Interviewer: The target is bacterial small ribosomal subunit protein uS8: MTDPISDMLTQIRNGLSAKKGELSLRHSILKENLARVLEHEGWIKKVEVTGEGIEKSLRLELSYTPTGIPSITGIKRVSKPGQRIYARVTEIPRMRLGVGATIISTSRGIMTDKQARREKIGGEVICQIW

The starting nanobody, numbered sequentially like the target, is: EVQLVESGGGLVQAGGSLRLSCAASGFTSGIPMTDWYRQAPGKQRVVVASINHAGRTGYSNSVKGRFTISRDNAKNTVYLQMNSLKPEDTAVYYCAALYGEKNSEDPTEYWGQGTQVTVSS

Co-folded model of the target and the binder:
Amino acid sequence: MTDPISDMLTQIRNGLSAKKGELSLRHSILKENLARVLEHEGWIKKVEVTGEGIEKSLRLELSYTPTGIPSITGIKRVSKPGQRIYARVTEIPRMRLGVGATIISTSRGIMTDKQARREKIGGEVICQIW
Amino acid sequence: EVQLVESGGGLVQAGGSLRLSCAASGFTSGIPMTDWYRQAPGKQRVVVASINHAGRTGYSNSVKGRFTISRDNAKNTVYLQMNSLKPEDTAVYYCAALYGEKNSEDPTEYWGQGTQVTVSS
Repeated sequence: MTDPISDMLTQIRNGLSAKKGELSLRHSILKENLARVLEHEGWIKKVEVTGEGIEKSLRLELSYTPTGIPSITGIKRVSKPGQRIYARVTEIPRMRLGVGATIISTSRGIMTDKQARREKIGGEVICQIW
Repeated sequence: EVQLVESGGGLVQAGGSLRLSCAASGFTSGIPMTDWYRQAPGKQRVVVASINHAGRTGYSNSVKGRFTISRDNAKNTVYLQMNSLKPEDTAVYYCAALYGEKNSEDPTEYWGQGTQVTVSS
């Protein structure tokens, strides 16, 4: 059973728990798009793609506060392979008055609930992050 | 064991101010994302302010500009400064914390018992 998003989120959670500075993952376009959203929103520090073809890797620099607390303190996976969860734009849950983020996979790509509302598009609710 | 204890509620006249405190204990990594909710008589409990571990804040439209959420990490305490209070702010106020356990996809939400705020005309 393959679930690359769940695998990526688990690796992020484990890396933050172990206070790692970075992670290296097998590349996929889906993982890269999710990582770019996290980078843009400040949840991780940097995303780099290295290598070519099947040797492509996705390098994620993890982010911490000056006191050593991870920028991401929790991740909840919403949609799973055995139970996909979709929302129309008006149904997308807002994570804690906008302090957290709900991540949506749409026909226009992976984006936050804020961006999805701006574009007036719904999609698959991937995860919530805070 | 994780505990959240609210304090600072009371009776105040319209236009007045109150400061609520939410003292947290039992968290191994400091206070996580913390919210203030309120529940007016006969109404649903609603979130009015939120703050994360890095100090990023959010407010509902009904309190924006009048309420300020803040945190003191040394005291493991989150505050809600409530200014320009109105009778419609009368409610039981609760603090709640959202904490993700290590390797868990289902975070645990912790709640205090609440503190009463009454704003008289």

All structures and binding changes here are computed predictions, not laboratory measurements.

True or false: leucine in place of the binder's Gly58 would cost it some binding.

Designer: True, predicted binding drops. Neither the start nor this CDR2 variant has a reliable modelled position on the target, so contacts cannot say why. The start remains the current lead.

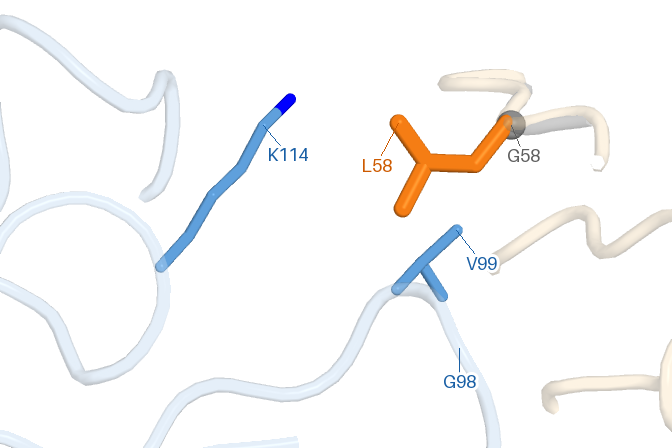
Leucine in place of Gly58 near target Gly98, Val99 and Lys114, with the old binder overlaid on the new pose (old residue gray, new orange, target blue). Throughout, dashed lines are the polar contacts of just the one model drawn; the discussion ignores those that don't recur across predictions.

Interviewer: I need a binder at least as good as the current lead. Does leucine in place of Met33, with glutamate in place of Leu98, clear that bar?

Designer: No, it is predicted to fall short. Its placement is still uncertain, and the effects of the CDR1 and CDR3 mutations cannot be separated.

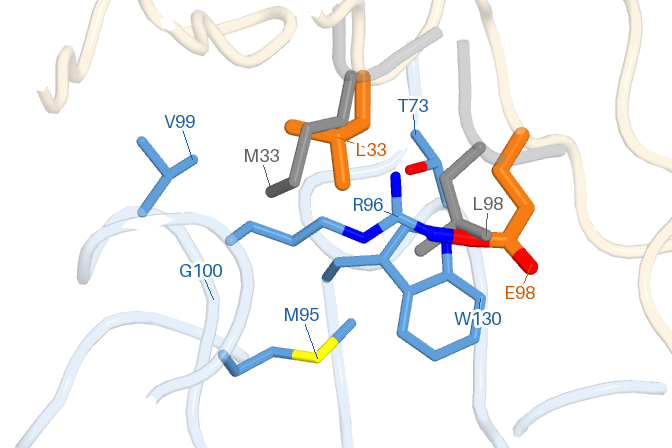
Leucine in place of Met33 and glutamate in place of Leu98, near target Arg96, Val99 and Trp130.

Interviewer: Rate alanine in place of Pro32: helps, hurts, or neutral?

Designer: It helps greatly in the prediction, and this variant becomes the current lead. The binder now docks convincingly, with the backbone of Ala32 in CDR1 hydrogen-bonded to target Thr73. Releasing proline's backbone constraint may help the loop settle, at least in this sequence.

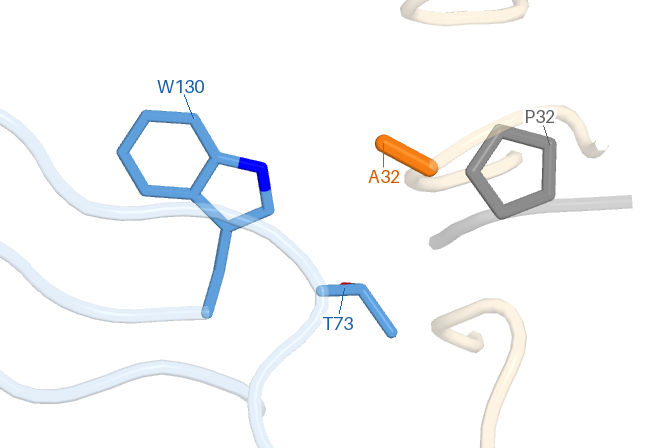
Alanine in place of Pro32, near target Thr73 and Trp130.

Interviewer: Is binding impaired by glycine in place of Asn103?

Designer: No, predicted binding is preserved. This CDR3 asparagine only grazes target Arg13, Asn14 and Ser17, and glycine still brushes Arg13, so there seems little to lose. Neutral mutations are not carried forward.

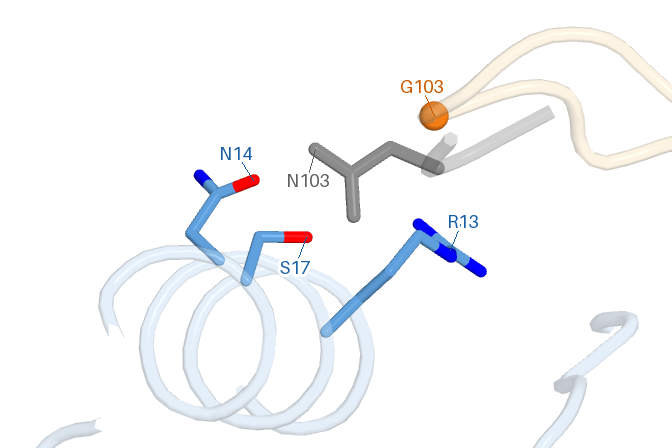
Glycine in place of Asn103, near target Arg13, Asn14 and Ser17.

Interviewer: True or false: tyrosine in place of Asp106 would weaken binding.

Designer: False; modelled binding is retained. Both CDR3 residues skim target Lys76, and tyrosine also skims Lys80. Binder Glu105 loses its packing and salt bridge with target Arg13, which suggests that pairing is dispensable.

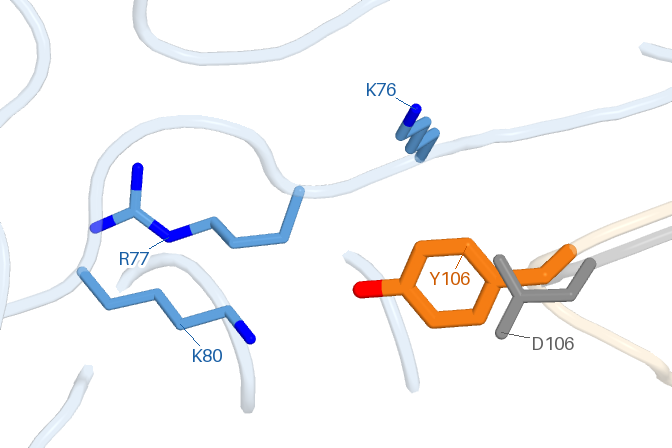
Tyrosine in place of Asp106, near target Lys76, Arg77 and Lys80.

Interviewer: Does histidine in place of Ala32, with arginine in place of Asp35, at least match the current lead?

Designer: No, it falls far short in the prediction, with no dependable docking. In the current lead, Ala32 bonds to target Thr73, while Asp35 lies against target Arg96 in a salt bridge. Facing that arginine with another positive charge is a plausible cause, though histidine may contribute.

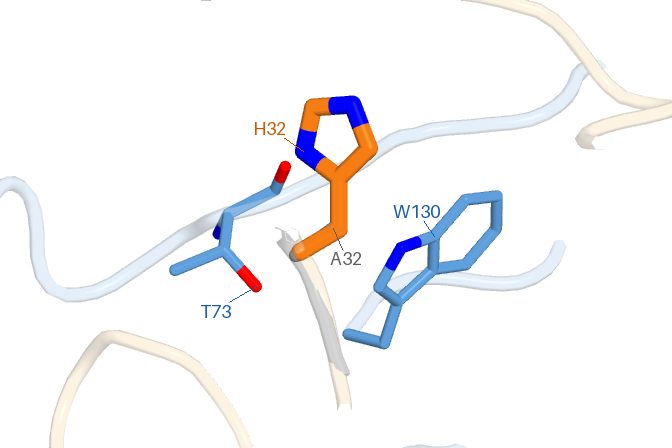
Histidine in place of Ala32, overlaid on the earlier pose near target Thr73 and Trp130.

Interviewer: How do you rate threonine in place of Asn52 plus asparagine in place of His53?

Designer: Neutral, as computed. In CDR2, Thr52 keeps the contact with target Val99 and adds Trp130, while Asn53 still meets target Ile69 and Thr73. Binder Val47 gains target Arg96, but binder Arg56 loses its bond to target Glu41 and binder Pro107 leaves Trp130. These changes may cancel out.

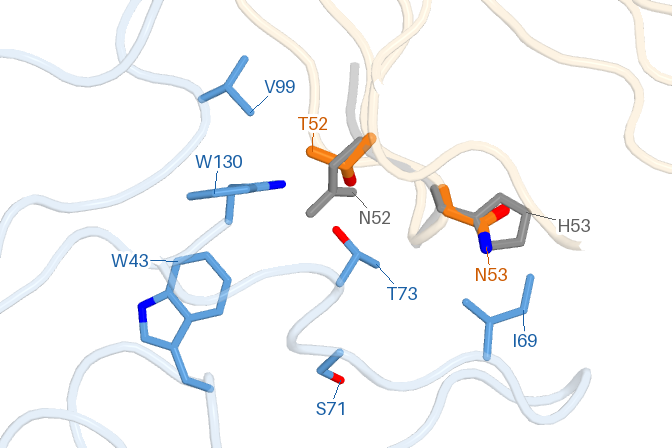
Threonine in place of Asn52 and asparagine in place of His53, near target Ile69, Thr73, Val99 and Trp130.

Interviewer: Is binding impaired by methionine in place of His53?

Designer: No, it is expected to hold. Methionine rests against target Ile69 and Thr73 as histidine does, so that contact apparently does not require a ring.

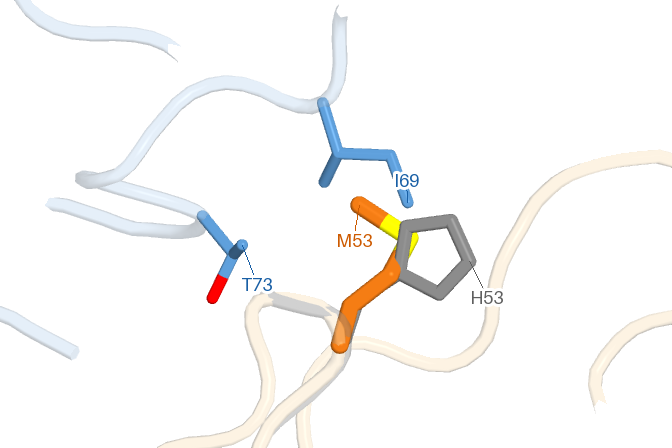
Methionine in place of His53, near target Ile69 and Thr73.

Interviewer: True or false: tyrosine in place of Arg56, with tryptophan in place of Glu109, would cost binding.

Designer: True, the predicted loss is large, and the placement becomes unreliable. In the current lead, Arg56 in CDR2 bonds to the backbone of target Glu41 and leans on Trp43, while Glu109 in CDR3 forms a salt bridge with target Arg96. Tryptophan cannot supply that charge, but either mutation could be responsible.

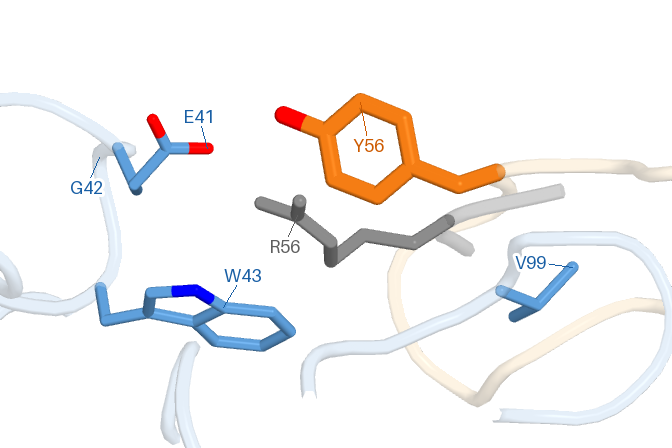
Tyrosine in place of Arg56, near target Glu41, Trp43 and Val99.

Interviewer: Does tyrosine in place of Gly58 clear the bar set by the current lead?

Designer: No, predicted binding falls short. Glycine only brushes target Leu97 and Val99, whereas tyrosine presses against Gly98 and Val99, joined by binder Ser50 and Arg56. However, binder Ala32 loses its bond to target Thr73, and binder Asp35 its packing against target Arg96. Bulk here may pull CDR1 out of position.

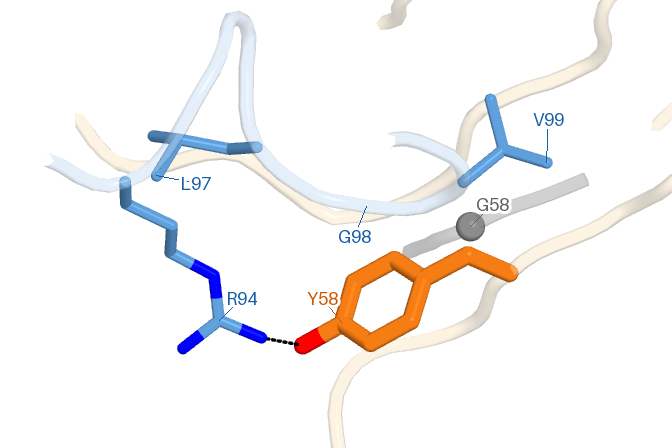
Tyrosine in place of Gly58, near target Leu97, Gly98 and Val99.

Interviewer: Rate tryptophan in place of Met33 together with isoleucine in place of Tyr59.

Designer: The pair hurts predicted binding badly and leaves no trustworthy docking. Met33 nestles against target Arg96, Val99 and Trp130, while Tyr59 in CDR2 hardly reaches target Leu97. Tryptophan may be too bulky for methionine's niche, although this variant does not isolate it.

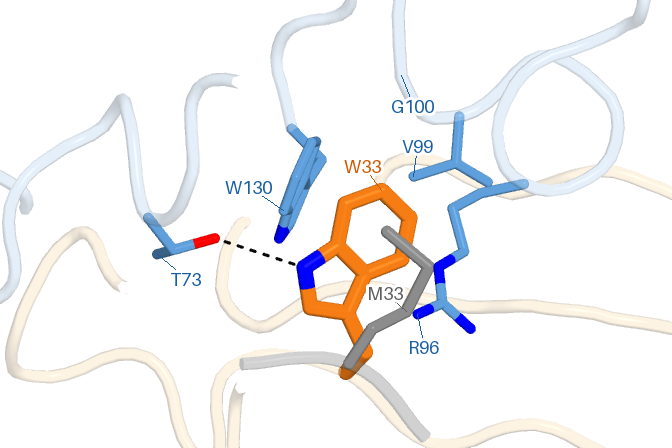
Tryptophan in place of Met33, near target Arg96, Val99 and Trp130.

Interviewer: Is binding impaired by glycine in place of Glu101 plus isoleucine in place of Lys102?

Designer: Not at all; predicted binding is enhanced, and both CDR3 mutations join Ala32 in the current lead. Glu101 has no lasting contact, and glycine just grazes target Thr73. Lys102 merely skims target Ser17, but isoleucine makes a backbone hydrogen bond to target Arg13 and sits against Arg13, Leu16, Ile72, Gly74 and Ile75. Binder Tyr37, in the framework, also gains a hydrogen bond to target Arg96. Isoleucine probably suits its largely nonpolar patch, and glycine may help the loop bend, but neither earns sole credit.

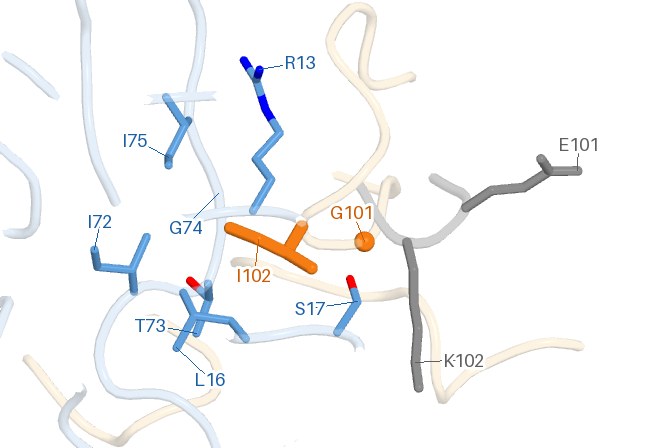
Isoleucine in place of Lys102 and glycine in place of Glu101, with the old binder overlaid on the new pose near target Arg13, Leu16, Thr73 and Ile75.

Interviewer: True or false: proline in place of Ala32, with serine in place of His53, would cost binding.

Designer: False; the predicted gain is large, making this the current lead. The binder shifts. Pro32 keeps alanine's packing against target Thr73, and the backbone bond to that residue now comes from binder Met33. Ser53 gives up Thr73, keeps target Ile69 and bonds to the backbone of target Pro70. Binder Ser29 and Asn73 gain target Pro70 and Ile69 respectively, while binder Ala54 leaves target Ser71 and binder Arg56 leaves target Glu41 and Trp43.

The value of proline at 32 thus seems to depend on context. The small serine may permit a seating that accommodates it.

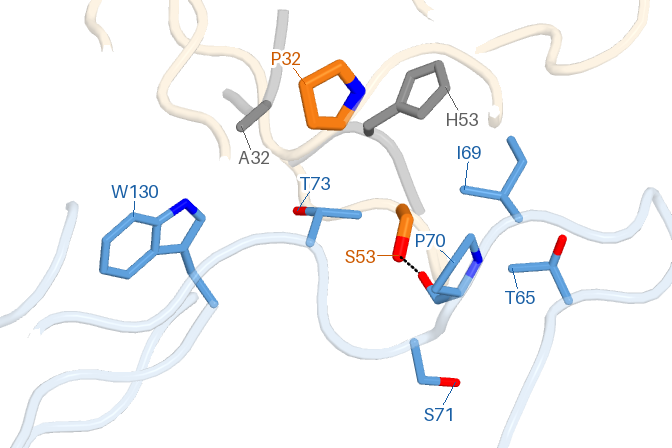
Serine in place of His53 and proline in place of Ala32, near target Ile69, Pro70 and Thr73.

Interviewer: Is a variant with asparagine in place of Ser53 and serine in place of Thr57 at least as good as the current lead?

Designer: No, it is predicted to be far worse. Asn53 keeps serine's contacts and adds target Ser71 and Thr73, while either residue at 57 only grazes target Val99. Yet binder Ser29 loses target Pro70, and Met33 its backbone bond to Thr73. The larger residue at 53 may displace CDR1, though it is not changed alone.

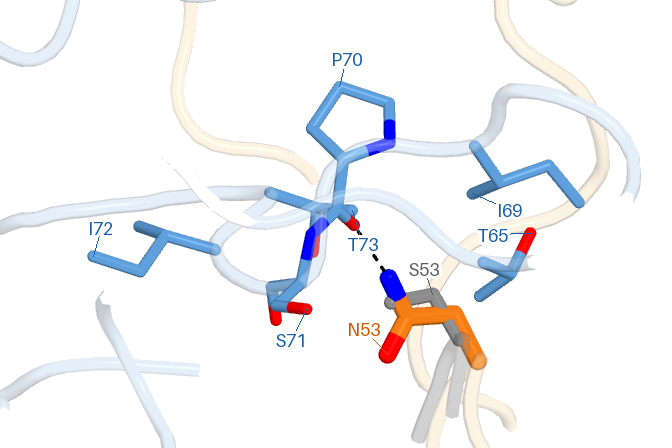
Asparagine in place of Ser53, near target Ile69, Pro70, Ser71 and Thr73.

Interviewer: Valine in place of Met33, with tyrosine in place of Arg56: helps, hurts, or neutral?

Designer: It hurts modelled binding severely. Valine keeps target Arg96 and Trp130 but loses Val99, and its backbone bonds to Arg96 instead of Thr73. Binder Ser29 and Tyr37 lose their links to target Pro70 and Arg96. Tyr56 removes a positive charge near target Lys114 but only brushes Val99. Any relief from repulsion seems outweighed, perhaps because valine lacks methionine's reach.

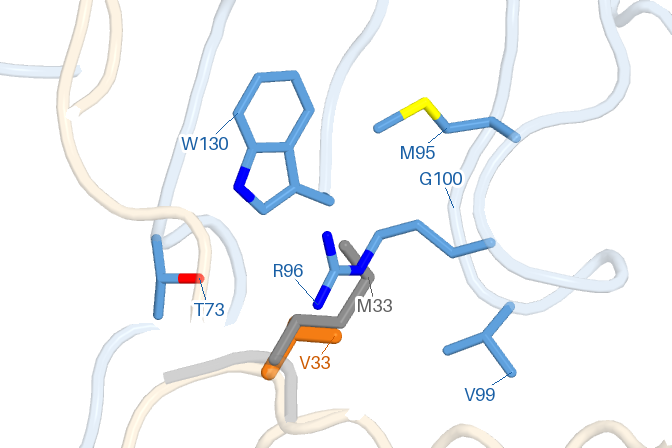
Valine in place of Met33, near target Thr73, Arg96, Val99 and Trp130.

Interviewer: Is binding impaired by tryptophan in place of Ser53 plus isoleucine in place of Tyr59?

Designer: Yes, heavily, in the prediction. Trp53 meets target Ile69 and Thr73 but loses the bond to Pro70, while position 59 still skims target Leu97. The binder moves: its Arg56 and Ile102 gain target Trp43 and Thr73, but its Ser29, Met33 and Asn73 lose their links to target Pro70, Thr73 and Ile69. Crowding at 53 is again plausible, though unproven.

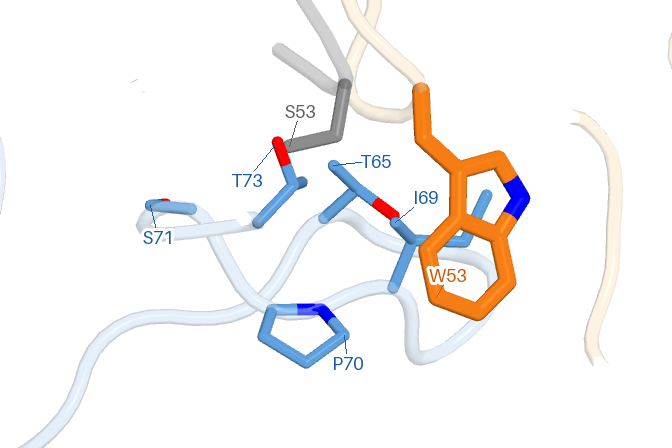
Tryptophan in place of Ser53, near target Ile69, Pro70 and Thr73.

Interviewer: True or false: isoleucine in place of Thr57, with glycine in place of Tyr99, would cost binding.

Designer: True, computed binding falls steeply. Position 57 still hardly meets target Val99, but Tyr99 in CDR3 rests on target Thr73, and glycine holds no stable contact. The binder shifts, its Arg56 regaining target Glu41 and Trp43 and its Ile102 pairing backbones with Thr73. Binder Pro32 and Met33 lose their hold on Thr73, and Ser29 on target Pro70. The tyrosine ring may brace the current lead's arrangement.

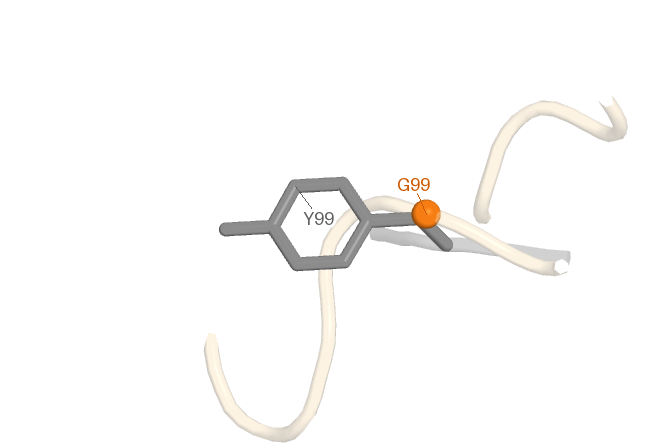
Glycine in place of Tyr99, with the old binder overlaid on the new pose and no target residue close enough to draw.

Interviewer: Does glutamate in place of Gly58 measure up to the current lead?

Designer: No, predicted binding is weaker. Where glycine makes only glancing contact, glutamate lies against target Leu97, Gly98 and Val99 and forms a salt bridge with Lys114. Those contacts do not explain the loss. Since leucine and tyrosine also fare worse, the position may need glycine's small size or backbone freedom.

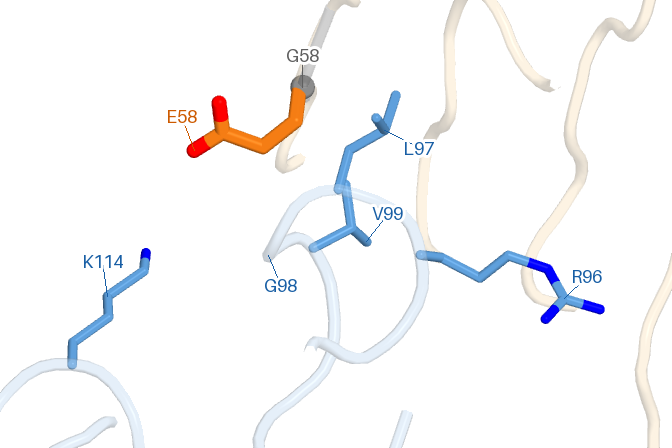
Glutamate in place of Gly58, near target Leu97, Gly98, Val99 and Lys114.

Interviewer: Which design ranks highest overall?

Designer: The variant with Ser53, Gly101 and Ile102, and with Pro32 as in the start. It is predicted to bind far better than the start, with a confidently modelled interface: EVQLVESGGGLVQAGGSLRLSCAASGFTSGIPMTDWYRQAPGKQRVVVASINSAGRTGYSNSVKGRFTISRDNAKNTVYLQMNSLKPEDTAVYYCAALYGGINSEDPTEYWGQGTQVTVSS

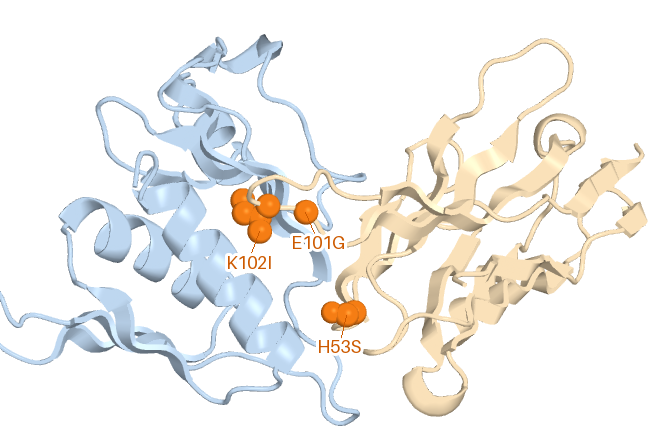
The whole complex, with the target pale blue, the binder pale orange and side chains that differ from the start as orange spheres.

Interviewer: What does this target want from a binder?

Designer: The predictions favor backbone hydrogen bonds to the target's strand, from binder Met33 to Thr73 and from binder Gly100 to Thr73 and Ile75, with binder Pro32 and Tyr99 resting alongside. They favor a long, flexible, nonpolar residue at 33 against target Arg96, Val99 and Trp130, with binder Leu98 and Pro107 also covering that tryptophan. Target Arg96 takes acidic partners, Asp35 and Glu109, plus a hydrogen bond from Tyr37.

They also favor a small polar residue at 53 beside target Ile69 and Pro70, and glycine at 101 with hydrophobic Ile102, which in this complex meets target Leu9, Thr10, Arg13 and Arg77. Much of this rests on paired mutations, so individual roles are inferred.

The predictions disfavor replacing Gly58, and variants that replace Met33, remove either acid, enlarge Ser53 or strip away Tyr99. Extra local contacts do not raise predicted binding when CDR1 loses its backbone bond to target Thr73.